User: How can an antibody hold a surface where acidic side chains lie among hydrophobic ones? The target is a DUF4258 domain-containing protein from Methylopumilus, and the binder is an Fv.

Target: MEVLISHHAKVRMQQRAISEDMLESLLDFGQIRFNGQGTQILTFPKRVMKSLKKELNHKVFMKIERHLNLYAVMSSDGELITTGYRTKRLKGH

Starting design: VH: EVQLQQSGTVLARPGTSVKMSCKASGYNFGIRDIHWVKQRPGQGLEWIGSILPQSGETNYKQKFKGKAKLTAVTSASTAYMEVNSLTNEDSAVYYCTRGRLSKGLYYWGQGTLVTVSA VL: DIQMTQTTSSLSASLGDRVTIGCRASQDIGKYLNWYQQKPDGAVRLLIYYASNLNSGVPSRFSGSGSGTHFSLTISNLEQEDIGTYFCHQRYNDVQTFGSGTKLEIK

Predicted starting complex, target first:
Amino acid sequence: MEVLISHHAKVRMQQRAISEDMLESLLDFGQIRFNGQGTQILTFPKRVMKSLKKELNHKVFMKIERHLNLYAVMSSDGELITTGYRTKRLKGH
Amino acid sequence: EVQLQQSGTVLARPGTSVKMSCKASGYNFGIRDIHWVKQRPGQGLEWIGSILPQSGETNYKQKFKGKAKLTAVTSASTAYMEVNSLTNEDSAVYYCTRGRLSKGLYYWGQGTLVTVSA
Amino acid sequence: DIQMTQTTSSLSASLGDRVTIGCRASQDIGKYLNWYQQKPDGAVRLLIYYASNLNSGVPSRFSGSGSGTHFSLTISNLEQEDIGTYFCHQRYNDVQTFGSGTKLEIK
């Protein structure tokens, strides 16, 4: 089953102009943090960005770098609950 | 880049089982579904089922329930499919594939040829 | 399971022709319908997603239309490289299904 996108997440993507390509990059390359409530938070922390700079094609990396504050919240069942941009990076990233 | 590398050709006897692998690289393996597709010689594509590697949750087309078993080992970034009680009808190329958001099945492995003969 | 029907199993056409391949779903699937091309060597690629969206890198002579239960893929200005088998595929629910395929040959 492919990643499911909830209605709420679709609305947030449109309202915040989040492209599917950028969300796809976050899902594939982002760091996953689990919370104790059955959800997962994906982000691009500095350590991940350093690693991706070495591993990815330059054009792909530059596109991701424009969206460092992008986050996504996923259920344990693989549903995308919401996505957006945060004003501050999450602590521990 | 996303890559799916499948195990090699299998020659098998009727009544035995085969377990094939799909090794993934270039993405967060645990959170992306892996789908399996069958194609008999000269015939069309037939969806078998899918697995979410981190949870082990599976979905199967009804005809493959009990016939195919999907598993995954997240630490090895590898999905597996076992086909049991082999008959000539199981002779096929088996693909693993992974989707992209809104686009559906997008990345395809190279296929594993299984030939069942007495 | 949702049945996907492609009544035309093979189709022969000339270079430069416009061809249309149909696909029918056994229930309303909205626009959750993809088209795939399988080349003679076995390689599979996505052509059209969400019934009508052209995938990146696919020539604009390919187009898709339809919703609900009736869908079509149109290839305008047919080229030699378009030889292959075309499959519709529904992704409306957790159990996915393909059409039986339509083989396209150039006469």

Advisor: Burying a carboxylate costs it water, so a binder must supply polar partners while covering the greasy side chains nearby. All structures and outcomes here are computed, with nothing measured. Numbering is sequential along each chain. Binder residues carry VH or VL, and unmarked residues are the target's.

User: What's the binding verdict on the first round, VH G30A, E57K and G99A?

Advisor: Favorable: stronger predicted binding, so all three enter the working design. VH K57 removes a negative charge near D77, VH A99 rests against E2, and VH A30 makes no lasting contact. Relieved repulsion and added packing are plausible causes, but neither is isolated.

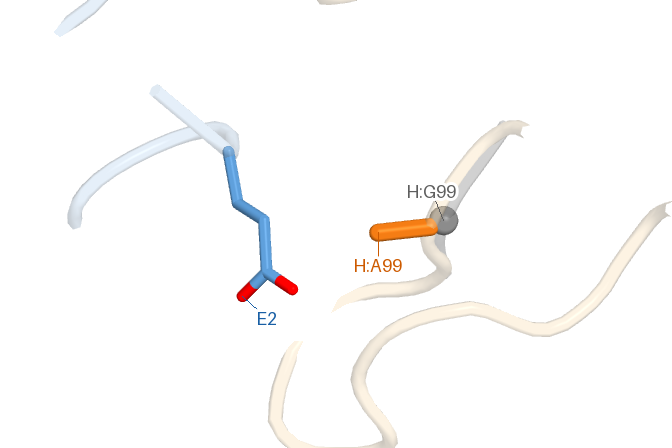
VH G99A beside target E2, with the old side chain gray, the new one orange and target residues blue. Only one of the repeated predictions is pictured each time, with dashes for its possible hydrogen bonds; the description keeps to bonds found in a majority of the models.

User: What would you expect from VH N28Y with VL R91Y?

Advisor: Probably much weaker binding, and no reliable pose emerges. VH N28, in CDR-H1, ordinarily hydrogen-bonds to the backbone of L27, D28 and G30, while VL R91, in CDR-L3, pairs with E2. Either loss could matter.

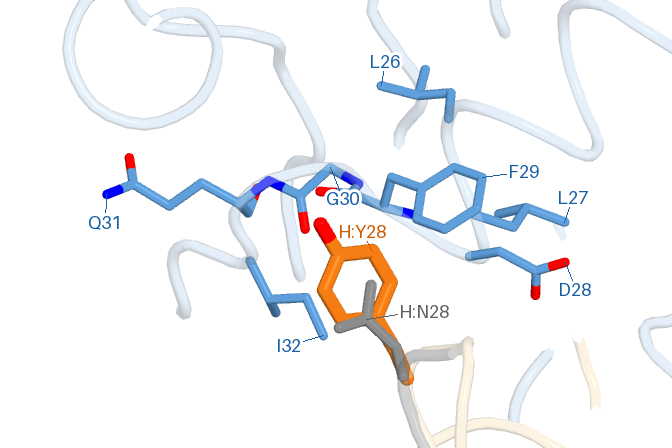
VH N28Y laid onto the earlier pose, near target L27, D28, G30 and I32.

User: Are VH N28L and VL R91T tolerated without loss of affinity?

Advisor: No, predicted affinity falls sharply, again without a trustworthy pose. Leucine approximates asparagine's size but lacks its hydrogen-bonding amide, and threonine cannot form the E2 salt bridge.

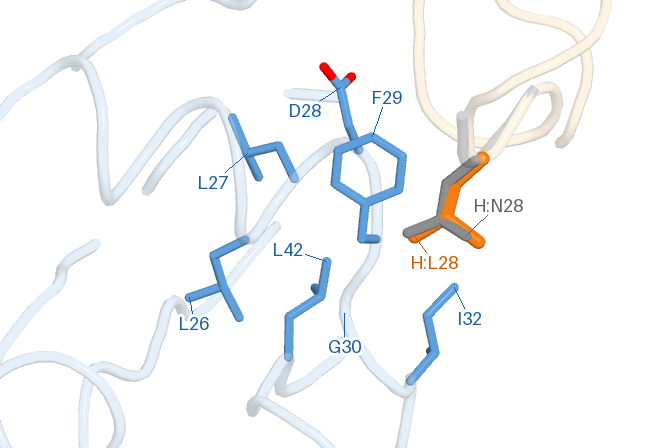
VH N28L near target L27, D28, G30 and I32.

User: Do VH Y27Q, VH A99D and VL R91F hurt or help?

Advisor: They hurt badly in the model, and the pose moves. VH Q27 still lies against D28, but positions VH 99 and VL 91 both lose E2. Aspartate may be unwelcome beside that glutamate, though the three effects are entangled.

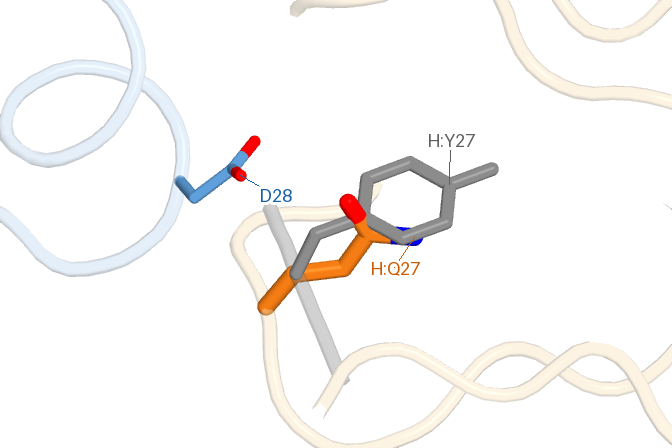
VH Y27Q beside target D28.

User: Would VH Q54S, VH L101Y and VL R91K tighten or loosen the grip?

Advisor: Loosen it, by prediction. VH L101, in CDR-H3, nestles among V3, I5, L23, E24 and L27. Tyrosine keeps I5 and the backbone bond to E24, but otherwise leans on E20, suggesting a poor fit. VH S54 also loses a hydrogen bond to Q40, and VL K91 misses E2.

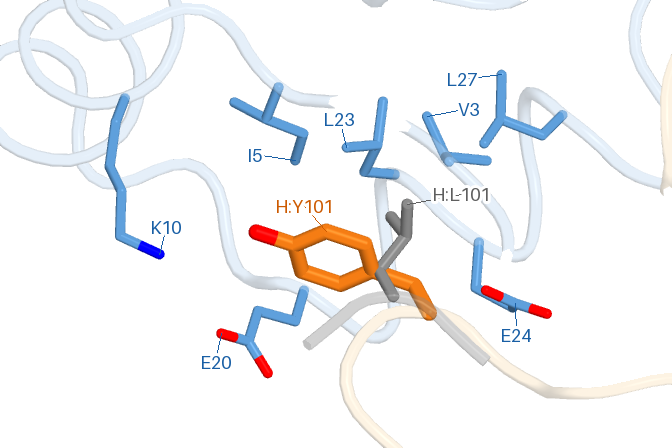
VH L101Y among target V3, I5, E20, L23, E24 and L27.

User: Is the VH S55N variant predicted to bind more strongly?

Advisor: No, it appears comparable, so serine stays. Serine only grazes S76, whereas this CDR-H2 asparagine hydrogen-bonds to the S76 backbone and to D77. Those bonds may merely replace bonds to water.

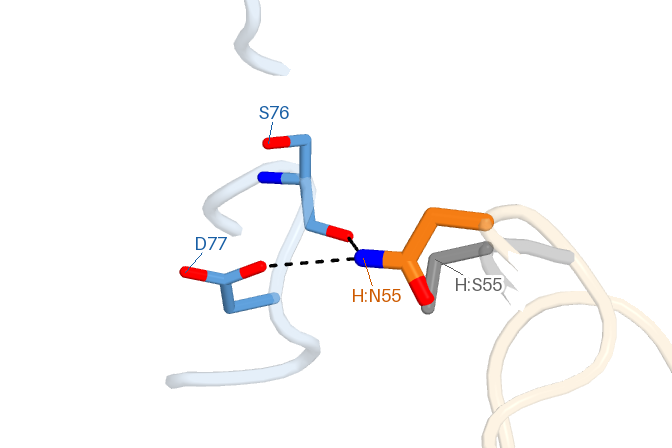
VH S55N beside target S76 and D77.

User: What's the verdict on VH H35V?

Advisor: Favorable: predicted binding strengthens, and valine joins the working design. Histidine brushes E2, while valine brushes M1, and VL D94 now settles against M1. A smaller, nonpolar neighbor may suit that methionine, though such slight contacts explain little.

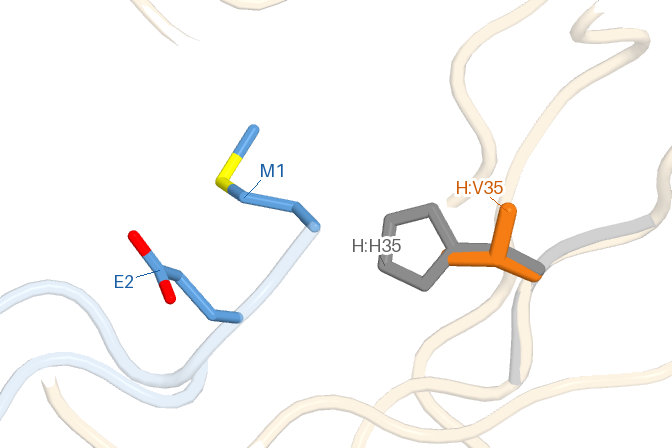
VH H35V near target M1 and E2.

User: What would you expect VH I31L and R98Y to do?

Advisor: Probably weaken binding greatly. VH L31 keeps I32 but trades L27 for L42. VH Y98 hydrogen-bonds to D28 in place of arginine's salt bridges to E24 and D28, and VH R100 swaps D21 for D28. Both packing and charge pairing may suffer.

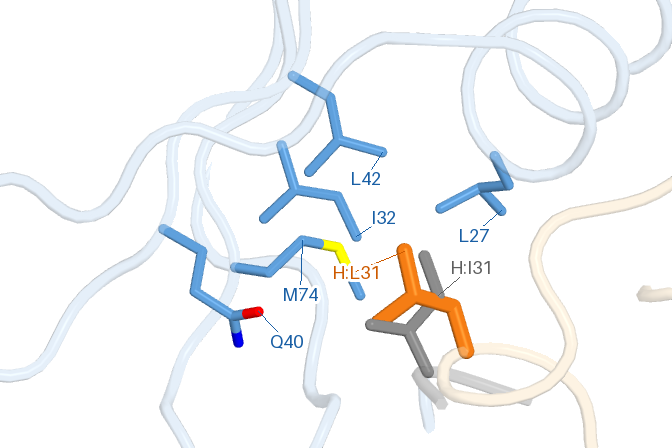
VH I31L near target L27, I32 and L42.

User: Is VL D94E tolerated?

Advisor: Yes, with predicted affinity essentially unchanged, so aspartate remains. Both acids lie against M1, and the extra methylene finds no new partner.

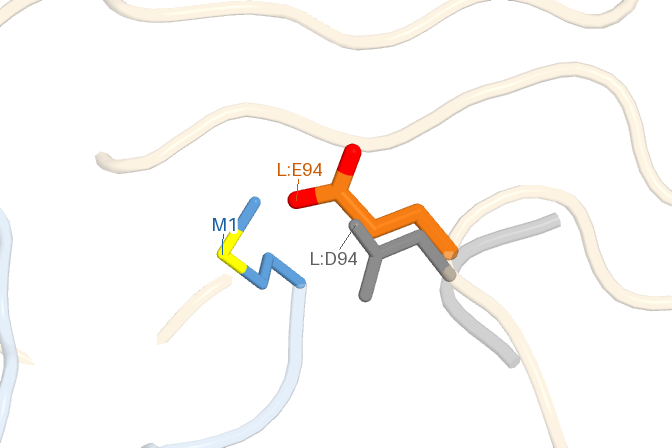
VL D94E beside target M1.

User: Do VH I31L and L101T hurt or help?

Advisor: They hurt predicted binding severely. VH L31 again leaves L27. VH T101 gains a hydrogen bond to E24 but gives up V3, I5, L23 and L27. A polar bond seems poor payment for that hydrophobic cover, although either substitution could be responsible.

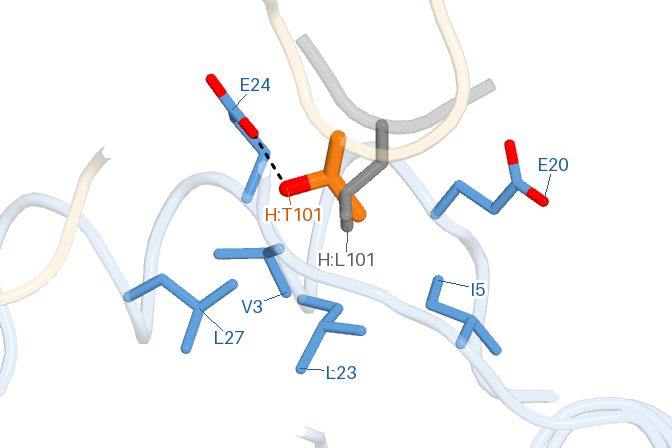
VH L101T among target V3, I5, L23, E24 and L27.

User: Would VL Y32K and Q96L tighten or loosen the grip?

Advisor: Tighten it, the model suggests, and both are carried forward. VL L96 packs against M1, which glutamine does not steadily reach, and framework VH W47 now meets M1 too. Enclosing methionine is a plausible cause. VL 32 has no lasting contact either way, but lysine's charge could contribute near an acidic target.

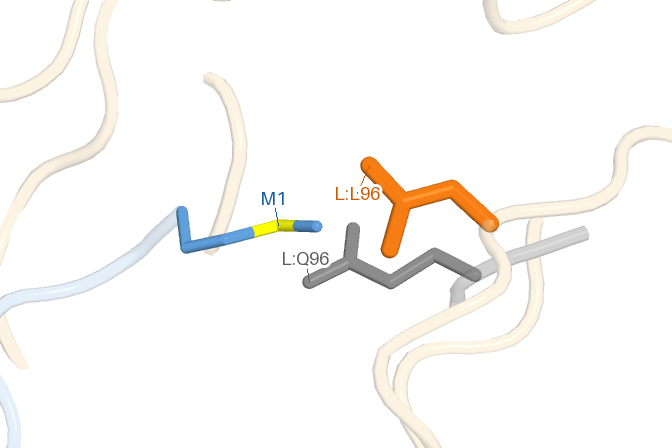
VL Q96L beside target M1.

User: Is the variant with VL L33V, R91Y and N93S predicted to bind more strongly?

Advisor: No, it looks comparable and is not adopted. VL 33 and 93 make no steady contact before or after. VL Y91 loses the E2 salt bridge, while VH K103 gains one with D21, perhaps compensating.

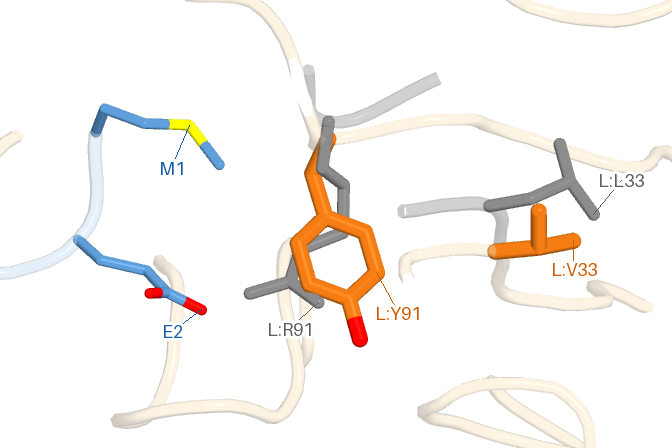
VL R91Y and L33V with target M1 and E2.

User: What's the verdict on VH Y27H?

Advisor: Unfavorable: weaker predicted binding. Either ring rests on D28, but with histidine, VH R98 loses its salt bridges to E24 and D28. Tyrosine may help position that arginine.

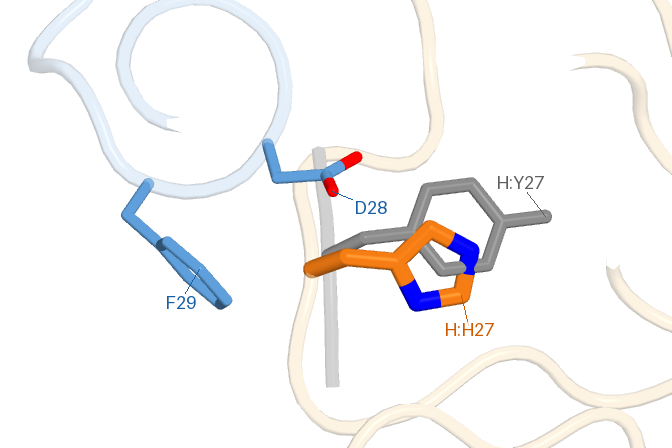
VH Y27H near target D28 and F29.

User: What would you expect from VL R91Y alone?

Advisor: Probably no change, so arginine stays. Tyrosine loses E2 without finding another steady partner, so that salt bridge seems dispensable here. This casts suspicion on the VH N28 substitutions in the earlier pairs, although the working design has since changed.

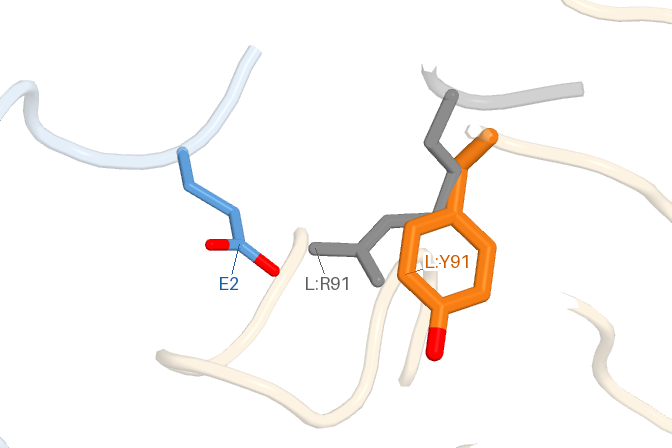
VL R91Y near target E2.

User: Is VL N93S tolerated on its own?

Advisor: Yes, predicted affinity holds level, and the working design stands. Neither side chain at this CDR-L3 position engages the target.

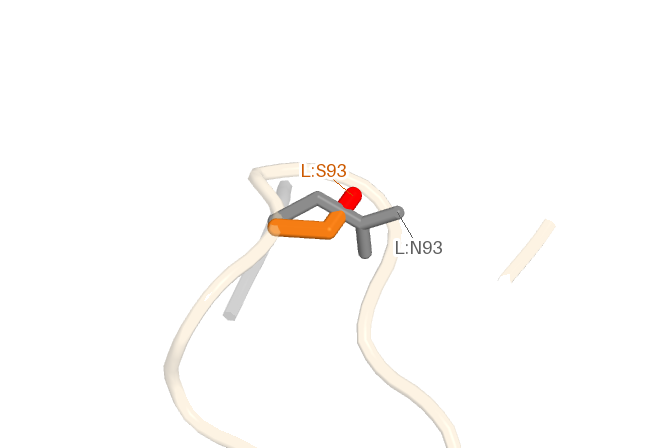
VL N93S, with no target residue close enough to draw.

User: Does VH G104N hurt or help?

Advisor: It hurts predicted binding. This CDR-H3 glycine skims E2, while asparagine makes no lasting contact. VH A99 also loses E2, and VH D33 loses its bond to the M1 backbone. Glycine may permit a loop shape that accommodates the target's N-terminus.

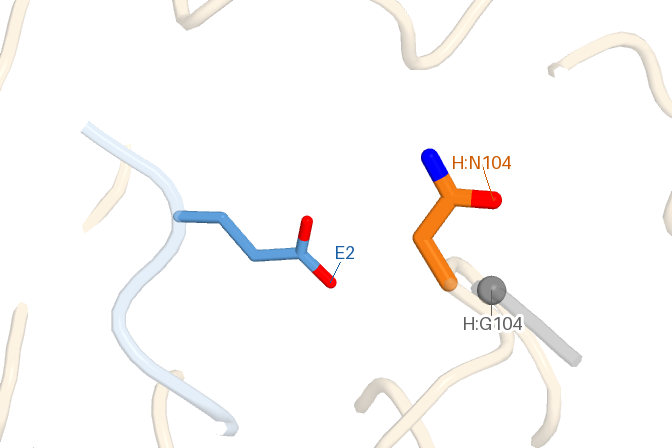
VH G104N near target E2.

User: Would VH R98Q tighten or loosen the grip?

Advisor: Loosen it, as modelled. Glutamine offers a hydrogen bond to D28 in place of salt bridges to both E24 and D28, and packing on M1, E2 and V3 thins. Like the earlier tyrosine, it is neutral, suggesting that this acidic pair favors a positive partner.

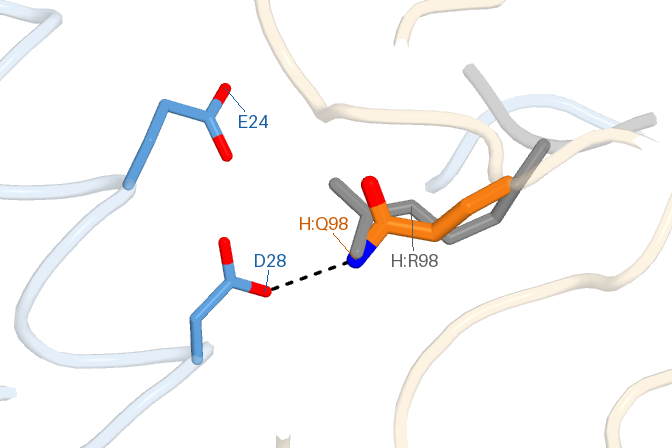
VH R98Q beside target E24 and D28.

User: Is the variant with VH V35H, VH A99G and VL D94S predicted to bind more strongly?

Advisor: No, it appears to bind more weakly. VH H35 packs on M1 and bonds to its backbone, but VH D33 loses its own bond there and VH W47 loses M1. VH G99 gives up E2, and VL S94 loses a faint touch on M1. Undoing earlier substitutions may disturb this corner, with individual shares unknown.

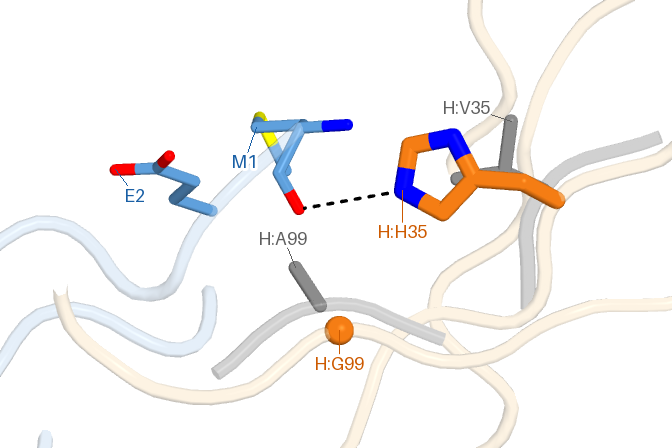
VH A99G and V35H near target M1 and E2.

User: Which design comes out best, and what does this target want?

Advisor: The best carries VH G30A, H35V, E57K and G99A with VL Y32K and Q96L. Its predicted binding is far stronger than the starting design's, with a confidently modelled interface.

Final design: VH: EVQLQQSGTVLARPGTSVKMSCKASGYNFAIRDIVWVKQRPGQGLEWIGSILPQSGKTNYKQKFKGKAKLTAVTSASTAYMEVNSLTNEDSAVYYCTRARLSKGLYYWGQGTLVTVSA VL: DIQMTQTTSSLSASLGDRVTIGCRASQDIGKKLNWYQQKPDGAVRLLIYYASNLNSGVPSRFSGSGSGTHFSLTISNLEQEDIGTYFCHQRYNDVLTFGSGTKLEIK

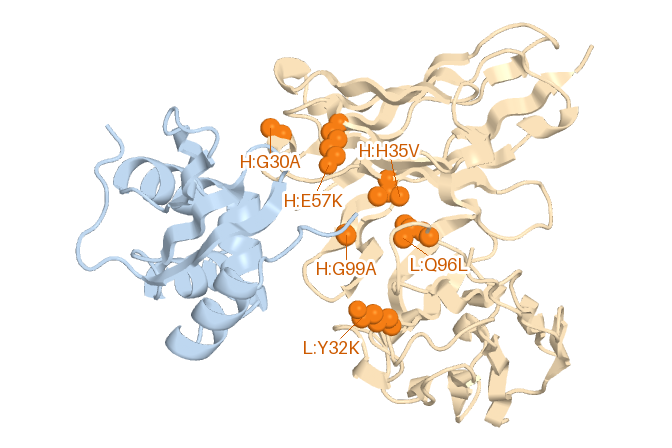
The final complex, with the target pale blue, the binder pale orange and side chains that differ from the start as orange spheres.

The predictions favor positive charge facing the acidic helix: VH R98 and R32 at E24 and D28, and VH R100 at D21, with VH Y27 retained alongside. They favor aliphatic cover from VH L101 and I31 and an amide at VH N28 for the target backbone, though these were only changed alongside other substitutions. Around M1 and E2, they favor nonpolar VH V35, VH A99 and VL L96, with glycine at VH 104.

They argue against neutralizing VH 98 and, less certainly, against acids at VH 57 or 99 and a bulky or polar side chain at VH 101. VL 91, 93 and 94 allow some variation, and extra hydrogen bonds at VH 55 bring no predicted gain.